Scientist: Which surface does this nanobody cover?

Colleague: A patch of helices and adjoining loops on a peptidase C39-like domain-containing protein from Bacillales. No structure or outcome here is measured; all are computed.

Scientist: The target sequence is MKEKQPEIRLDVEPYTQWEPGVSSPGSACGPATMAALMEYWHTRRGCSLIPGAGYFHSKAAHINYIYSHHGGTPWGMSARGFVKGLQDYLGAALPHENRKPFSVSLFNHMQRYQAEIDAKRPVALKFDRWFSLRWRGRYAYDYHWVLGTGYDMTDKAAGPVLIVQDNGIRHKNGGFTPGRERRIPFLPNQSILTMVALHIDL

The starting nanobody, numbered sequentially rather than by an antibody scheme, is QVQLVESGGGLVRTGGSLRLSCAASGSISSKSYTKWYRQAPGLQREWIATIDYSGMAFYASSVEGRFTGSRENEETVYLYLNNLEPEDTAVYYCEVYDSVTREYYWGQGTQVTVSS

What about S54T with Y97H? In CDR2, Ser54 grazes the target's His69. In CDR3, Tyr97 hydrogen-bonds to the target's Asp88 and rests on Gly91 and Ala92.

Colleague: The modelled interface deteriorates, and no reliable binding pose emerges. Histidine may cover that helix less well than tyrosine, though either swap could be responsible.

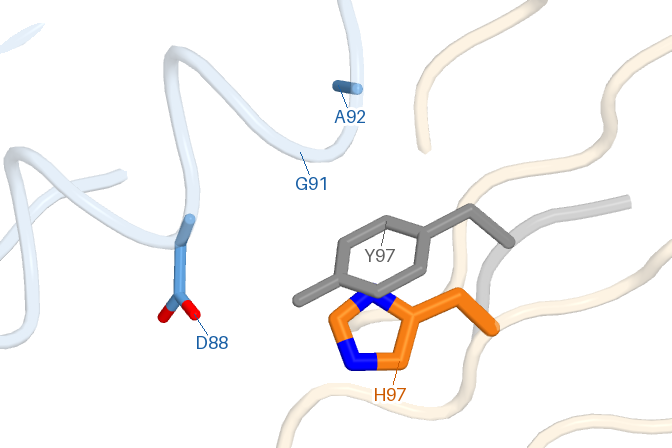
Y97H near target Asp88, Gly91 and Ala92, with the old side chain gray, the new one orange and the target blue. The close-ups each come from a single predicted structure, whose polar contacts are dashed; only those that persist from model to model count as bonds in the text.

Scientist: And S54Q with E95T? Ser54 skims target His69, and CDR3's Glu95 skims target Pro95 and His96.

Colleague: This candidate underperforms in silico, with no dependable placement. Such faint original contacts explain little.

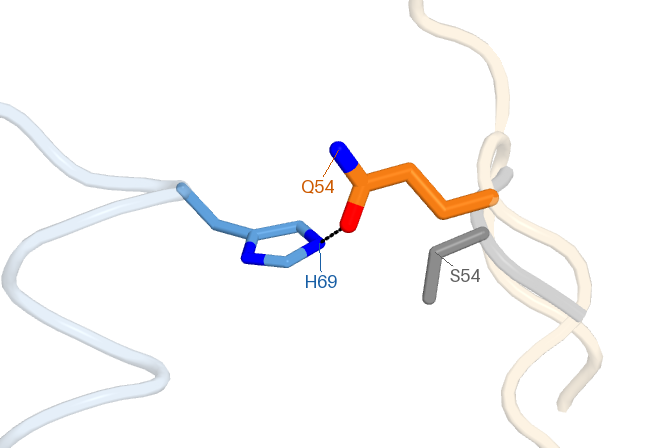
S54Q beside target His69.

Scientist: Take Y53H, S54E, Y59V and R102Y. Tyr53 lies against target His69, while Ser54 and Tyr59 brush His69 and Tyr55. Arg102 forms a salt bridge with target Asp88, close to the like-charged Lys84.

Colleague: The set is predicted to be damaging, and its pose is uncertain. Losing the salt bridge might contribute, but the other swaps cloud that.

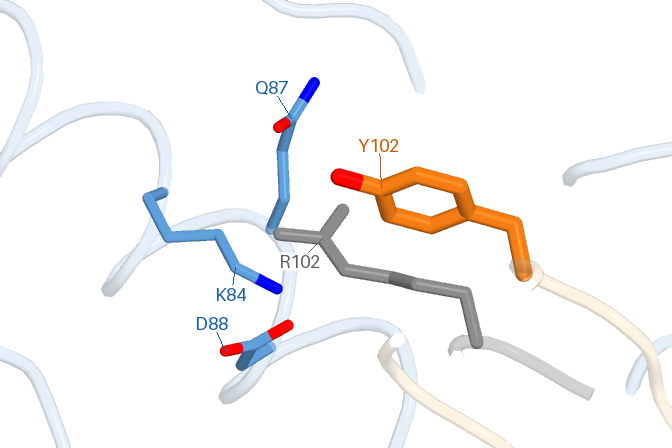
R102Y near target Lys84, Gln87 and Asp88.

Scientist: How about Y53K and Y59R, replacing the CDR2 tyrosines at target His69 and Tyr55?

Colleague: It underperforms, without a convincing pose. Flexible, positive side chains may be poor partners for those rings.

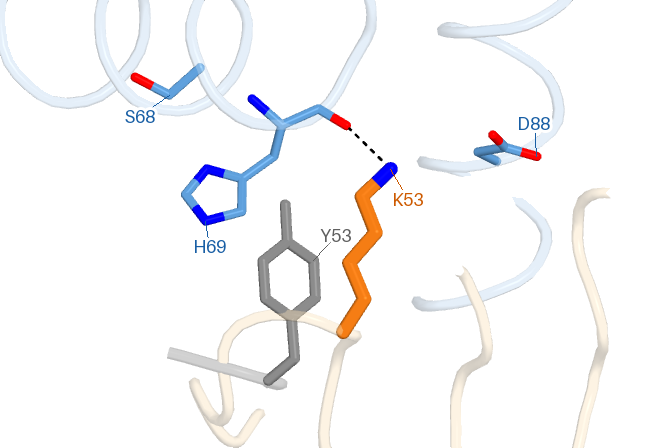
Y53K near target Ser68, His69 and Asp88.

Scientist: What of Y53F and Y97V? The old tyrosines meet target His69 and the Asp88 helix, respectively.

Colleague: The modelled interface deteriorates, leaving the placement unresolved. Phenylalanine keeps the ring, so I suspect the short valine more.

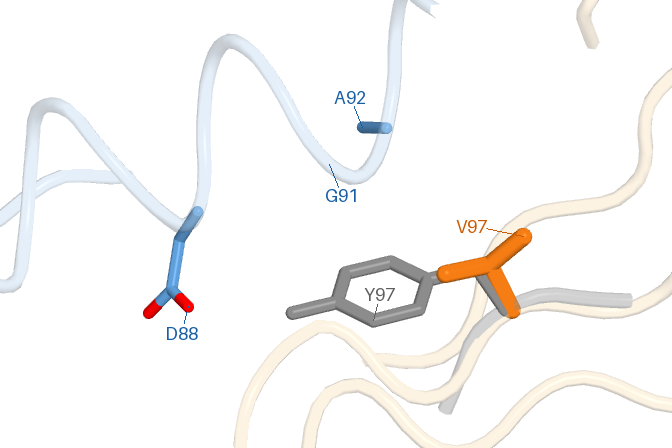
Y97V near target Asp88, Gly91 and Ala92.

Scientist: Consider D52H, F58M, Y97G and Y104N. Asp52 hydrogen-bonds to target Tyr65, and Phe58 nestles among Pro51, Tyr55, Phe56 and Tyr65. Tyr97 covers target Gly91, while Tyr104 bonds to its backbone and touches His96.

Colleague: These are predicted to be damaging, with no trustworthy pose. Stripping aromatic rings from both CDRs probably removes too much packing.

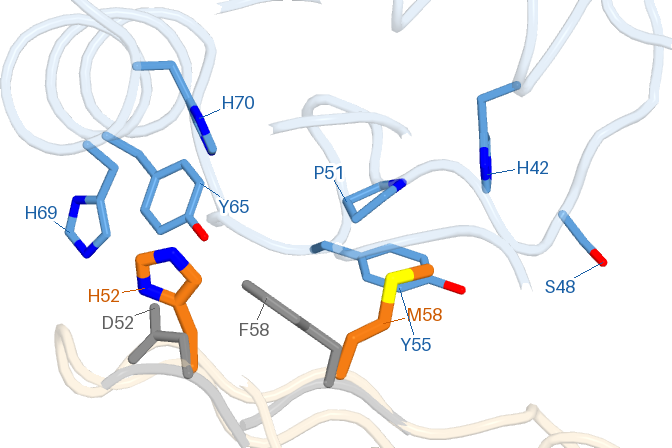
F58M and D52H near target Tyr55, Tyr65 and His69.

Scientist: And F58L, Y59V, R102T and Y104F? Phe58 sits in the target's aromatic cluster, Tyr59 skims its Tyr55, Arg102 pairs with its Asp88, and Tyr104 bonds to its Gly91.

Colleague: The modelled interface improves, and this becomes the working design. Leu58 touches target Phe56, Phe104 lies on Gly91 and His96, and Val59 and Thr102 make only glancing contact. Binder Thr50 gains a hydrogen bond to the target's Ala92 backbone, though binder Asp52 and Tyr53 lose their contacts with Tyr65 and His69, respectively. Relieving repulsion from target Lys84 may help, but no swap is isolated.

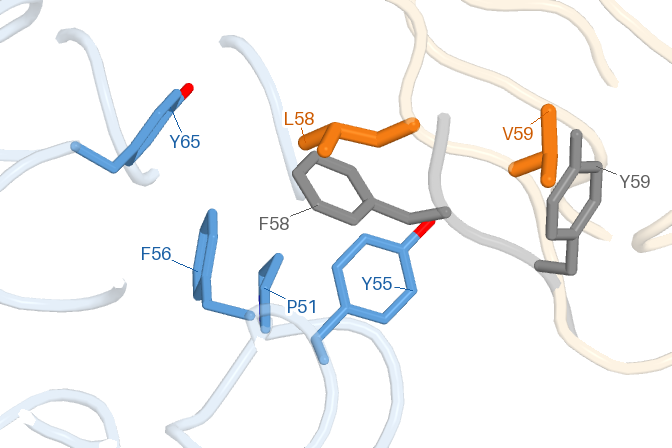
F58L and Y59V near target Pro51, Tyr55, Phe56 and Tyr65.

Scientist: From there, E95L and S99G? Glu95 now bonds to the target's His96 backbone, and Ser99 to its Lys84 and Asp88.

Colleague: The candidate underperforms badly, and no credible pose remains. Neither new residue has a side chain that can hydrogen-bond, a likely cost at these polar sites.

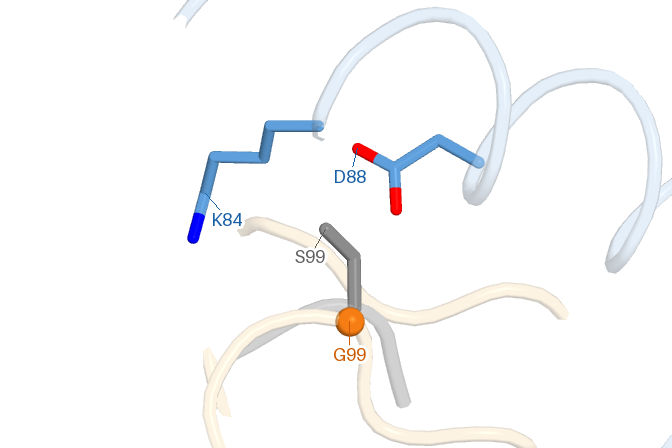
S99G near target Lys84 and Asp88.

Scientist: What about D52G and F104I? Asp52 now bonds to target His69, and Phe104 covers Gly91 and His96.

Colleague: The modelled interface deteriorates sharply, with no settled pose. Glycine gives up the carboxylate, and branched isoleucine may fit worse than a flat ring.

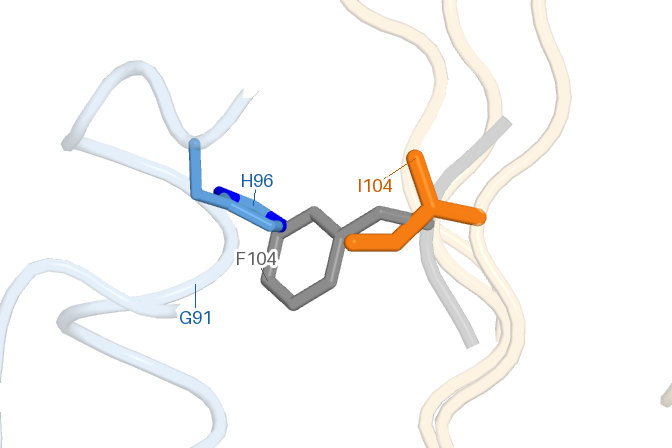
F104I near target Gly91 and His96.

Scientist: Y33L with F104W? CDR1's Tyr33 lies against target His70, Asp88 and Ala92, and Phe104 against Gly91 and His96.

Colleague: That pair is predicted to be very damaging, and cannot be placed reliably. Leucine may underfill one site, or tryptophan crowd the other.

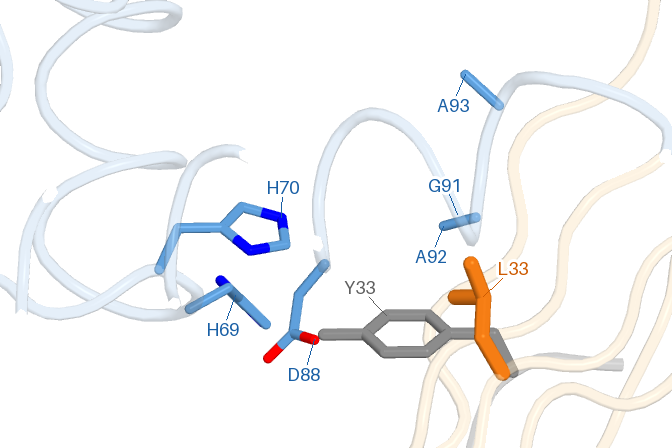
Y33L near target His70, Asp88 and Ala92.

Scientist: Suppose the acids trade lengths, D52E and E95D. Asp52 bonds to target His69, and Glu95 to the His96 backbone.

Colleague: This outperforms by a wide margin in silico and becomes the working design. Glu52 bonds to both Tyr65 and His69 on the target, plausibly through its longer reach. Asp95 keeps the backbone bond and touches target Pro95. Binder Thr102 gains bonds to target Lys100, while binder Tyr97 loses its bond to Asp88, so that bond looks dispensable.

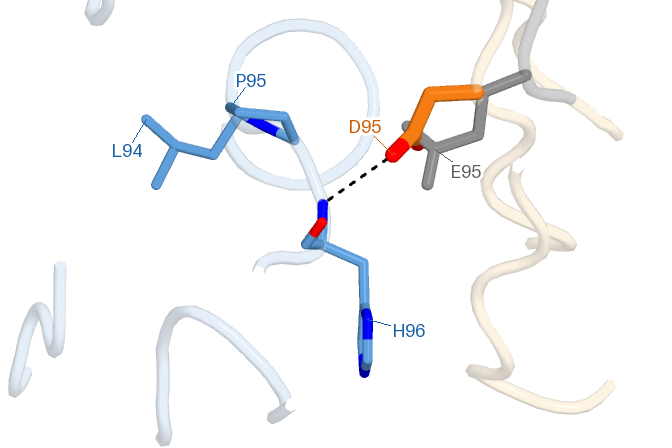
E95D near target Leu94, Pro95 and His96.

Scientist: How do K31S, T50S, L58M and T102G fare? Lys31 has no lasting contact. Thr50 touches and bonds to target Ala92, Leu58 meets Tyr55 and Tyr65, and Thr102 bonds to Lys100.

Colleague: They underperform severely, with the pose in doubt. Serine lacks threonine's methyl and glycine its whole side chain, so small losses may add up.

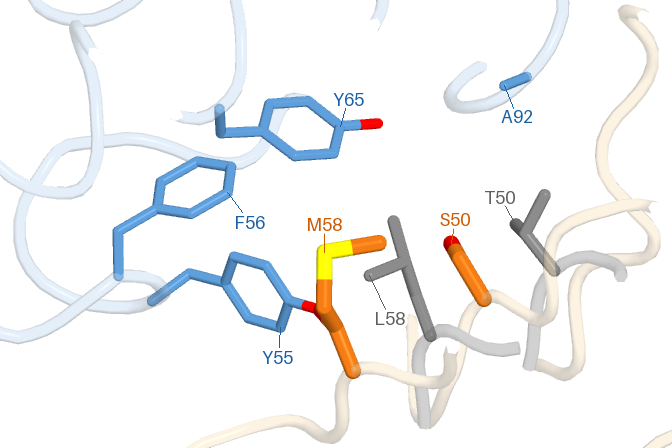
L58M and T50S near target Tyr55, Tyr65 and Ala92.

Scientist: And D95Y with F104Y? Asp95 holds target Pro95 and His96, while Phe104 now spans Gly91, His96, Lys100, Pro101 and Phe102.

Colleague: The modelled interface deteriorates greatly and has no reliable pose. Tyrosine at 95 replaces a compact acid with bulk, and a hydroxyl at 104 may disturb close packing.

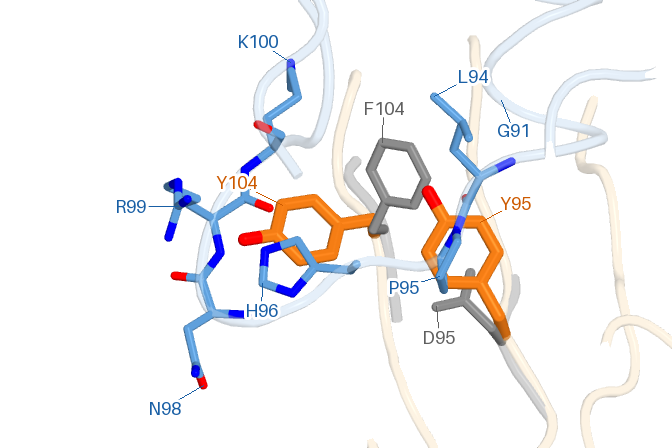
F104Y and D95Y near target Gly91, Pro95, His96 and Lys100.

Scientist: Take E52P, V59Y, D95E and F104Y. Glu52 bonds to target Tyr65 and His69, and Val59's backbone to Tyr55. Asp95 and Phe104 both meet the target's His96 loop.

Colleague: The combination is predicted to be highly damaging, though it has a pose. Pro52 merely touches target His69, and Tyr59 only grazes Tyr55. Glu95 keeps aspartate's contacts. Tyr104 bonds to target His96 but leaves Lys100 through Phe102, and binder Thr50 lets go of Ala92. Those losses probably outweigh the new bonds.

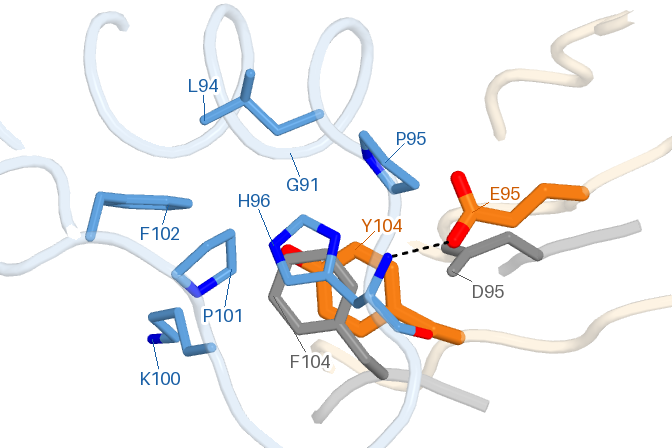
F104Y and D95E near target Pro95, His96, Lys100 and Phe102.

Scientist: What of Y33R and V100I? Tyr33 rests on target His70, Asp88 and Ala92, and Val100 brushes Lys84.

Colleague: It underperforms heavily, with no clear placement. Arginine could in principle pair with target Asp88, but the site may need a ring more than a charge.

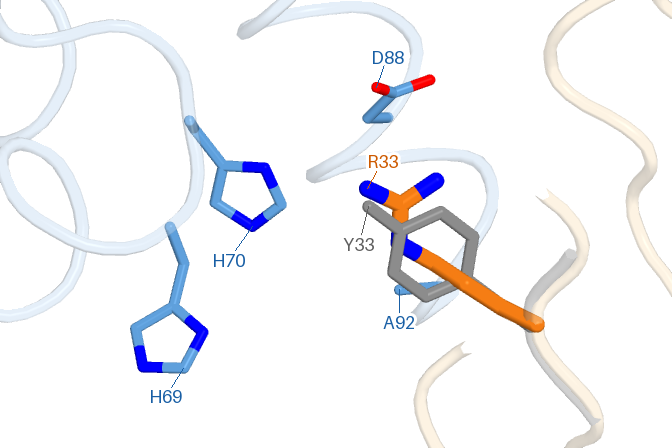
Y33R near target His70, Asp88 and Ala92.

Scientist: Y97N and S99T? Tyr97 now lies on target Gln87 and Gly91, and Ser99 bonds to Lys84 and Asp88.

Colleague: Again the modelled interface deteriorates steeply, without a dependable pose. Asparagine offers less packing surface, and threonine's methyl may crowd those bonds.

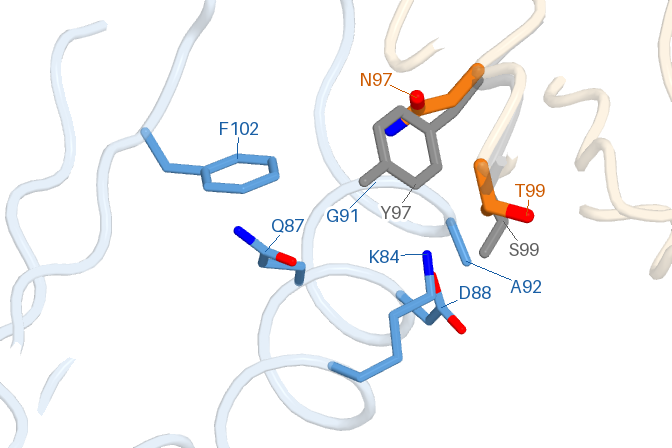
Y97N and S99T near target Lys84, Gln87, Asp88 and Gly91.

Scientist: How about Y33F and D95E? Tyr33 contacts target His70, Asp88 and Ala92, and Asp95 contacts Pro95 and His96.

Colleague: The pair is predicted to be advantageous and enters the working design. Both residues keep those partners, suggesting that the ring suffices at 33 and either acid serves at 95. Binder Met56 regains target Tyr65, and binder Trp106 bonds to the His96 backbone, although binder Phe104 leaves target Phe102. Credit can't be divided between the swaps.

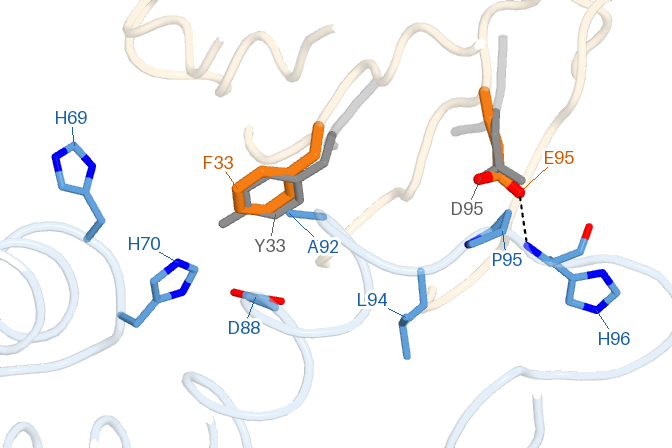
Y33F and D95E near target His70, Ala92, Pro95 and His96.

Scientist: And K35L with Y97T? CDR1's Lys35 bonds to the target backbone at Gly91 and Leu94, and Tyr97 rests on Gly91.

Colleague: This candidate underperforms drastically, with no convincing pose. Lysine's amine suits the exposed carbonyls at a helix end, which leucine cannot satisfy. Losing tyrosine's ring may hurt too.

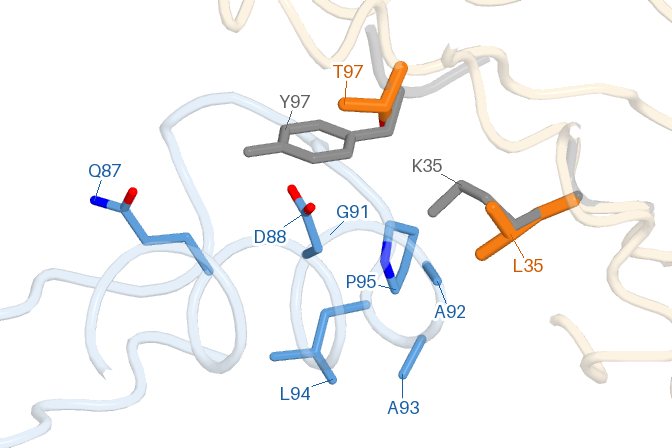
K35L and Y97T near target Gly91, Ala92 and Leu94.

Scientist: Which design comes out best?

Colleague: The one carrying Y33F, D52E, F58L, Y59V, R102T and Y104F, with Glu95 restored. It far outperforms the start in silico, with a confidently predicted interface. Its sequence is QVQLVESGGGLVRTGGSLRLSCAASGSISSKSFTKWYRQAPGLQREWIATIEYSGMALVASSVEGRFTGSRENEETVYLYLNNLEPEDTAVYYCEVYDSVTTEFYWGQGTQVTVSS

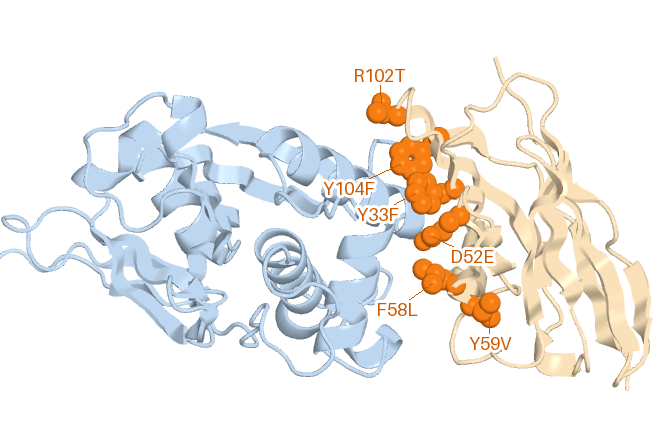
The final complex, with the target pale blue, the binder pale orange and side chains differing from the start as orange spheres.

Scientist: So what does this target want?

Colleague: Along its Lys84 to Ala92 helix, the predictions favor flat binder rings, Phe33, Tyr97 and Phe104, with a small hydrogen-bonding Ser99. Binder Lys35 and Thr50 satisfy the backbone near the helix end. On the CDR2 side, they favor Glu52 reaching target Tyr65 and His69, flanked by hydrophobic Met56 and Leu58. For the target's loop, they favor an acid at binder position 95 and Thr102 beside target Lys100, supported by framework Tyr37 and Trp106.

They argue against shrinking those rings, removing the acids at 52 and 95, or making 35 nonpolar. Since the swaps always come in groups, each preference remains an inference.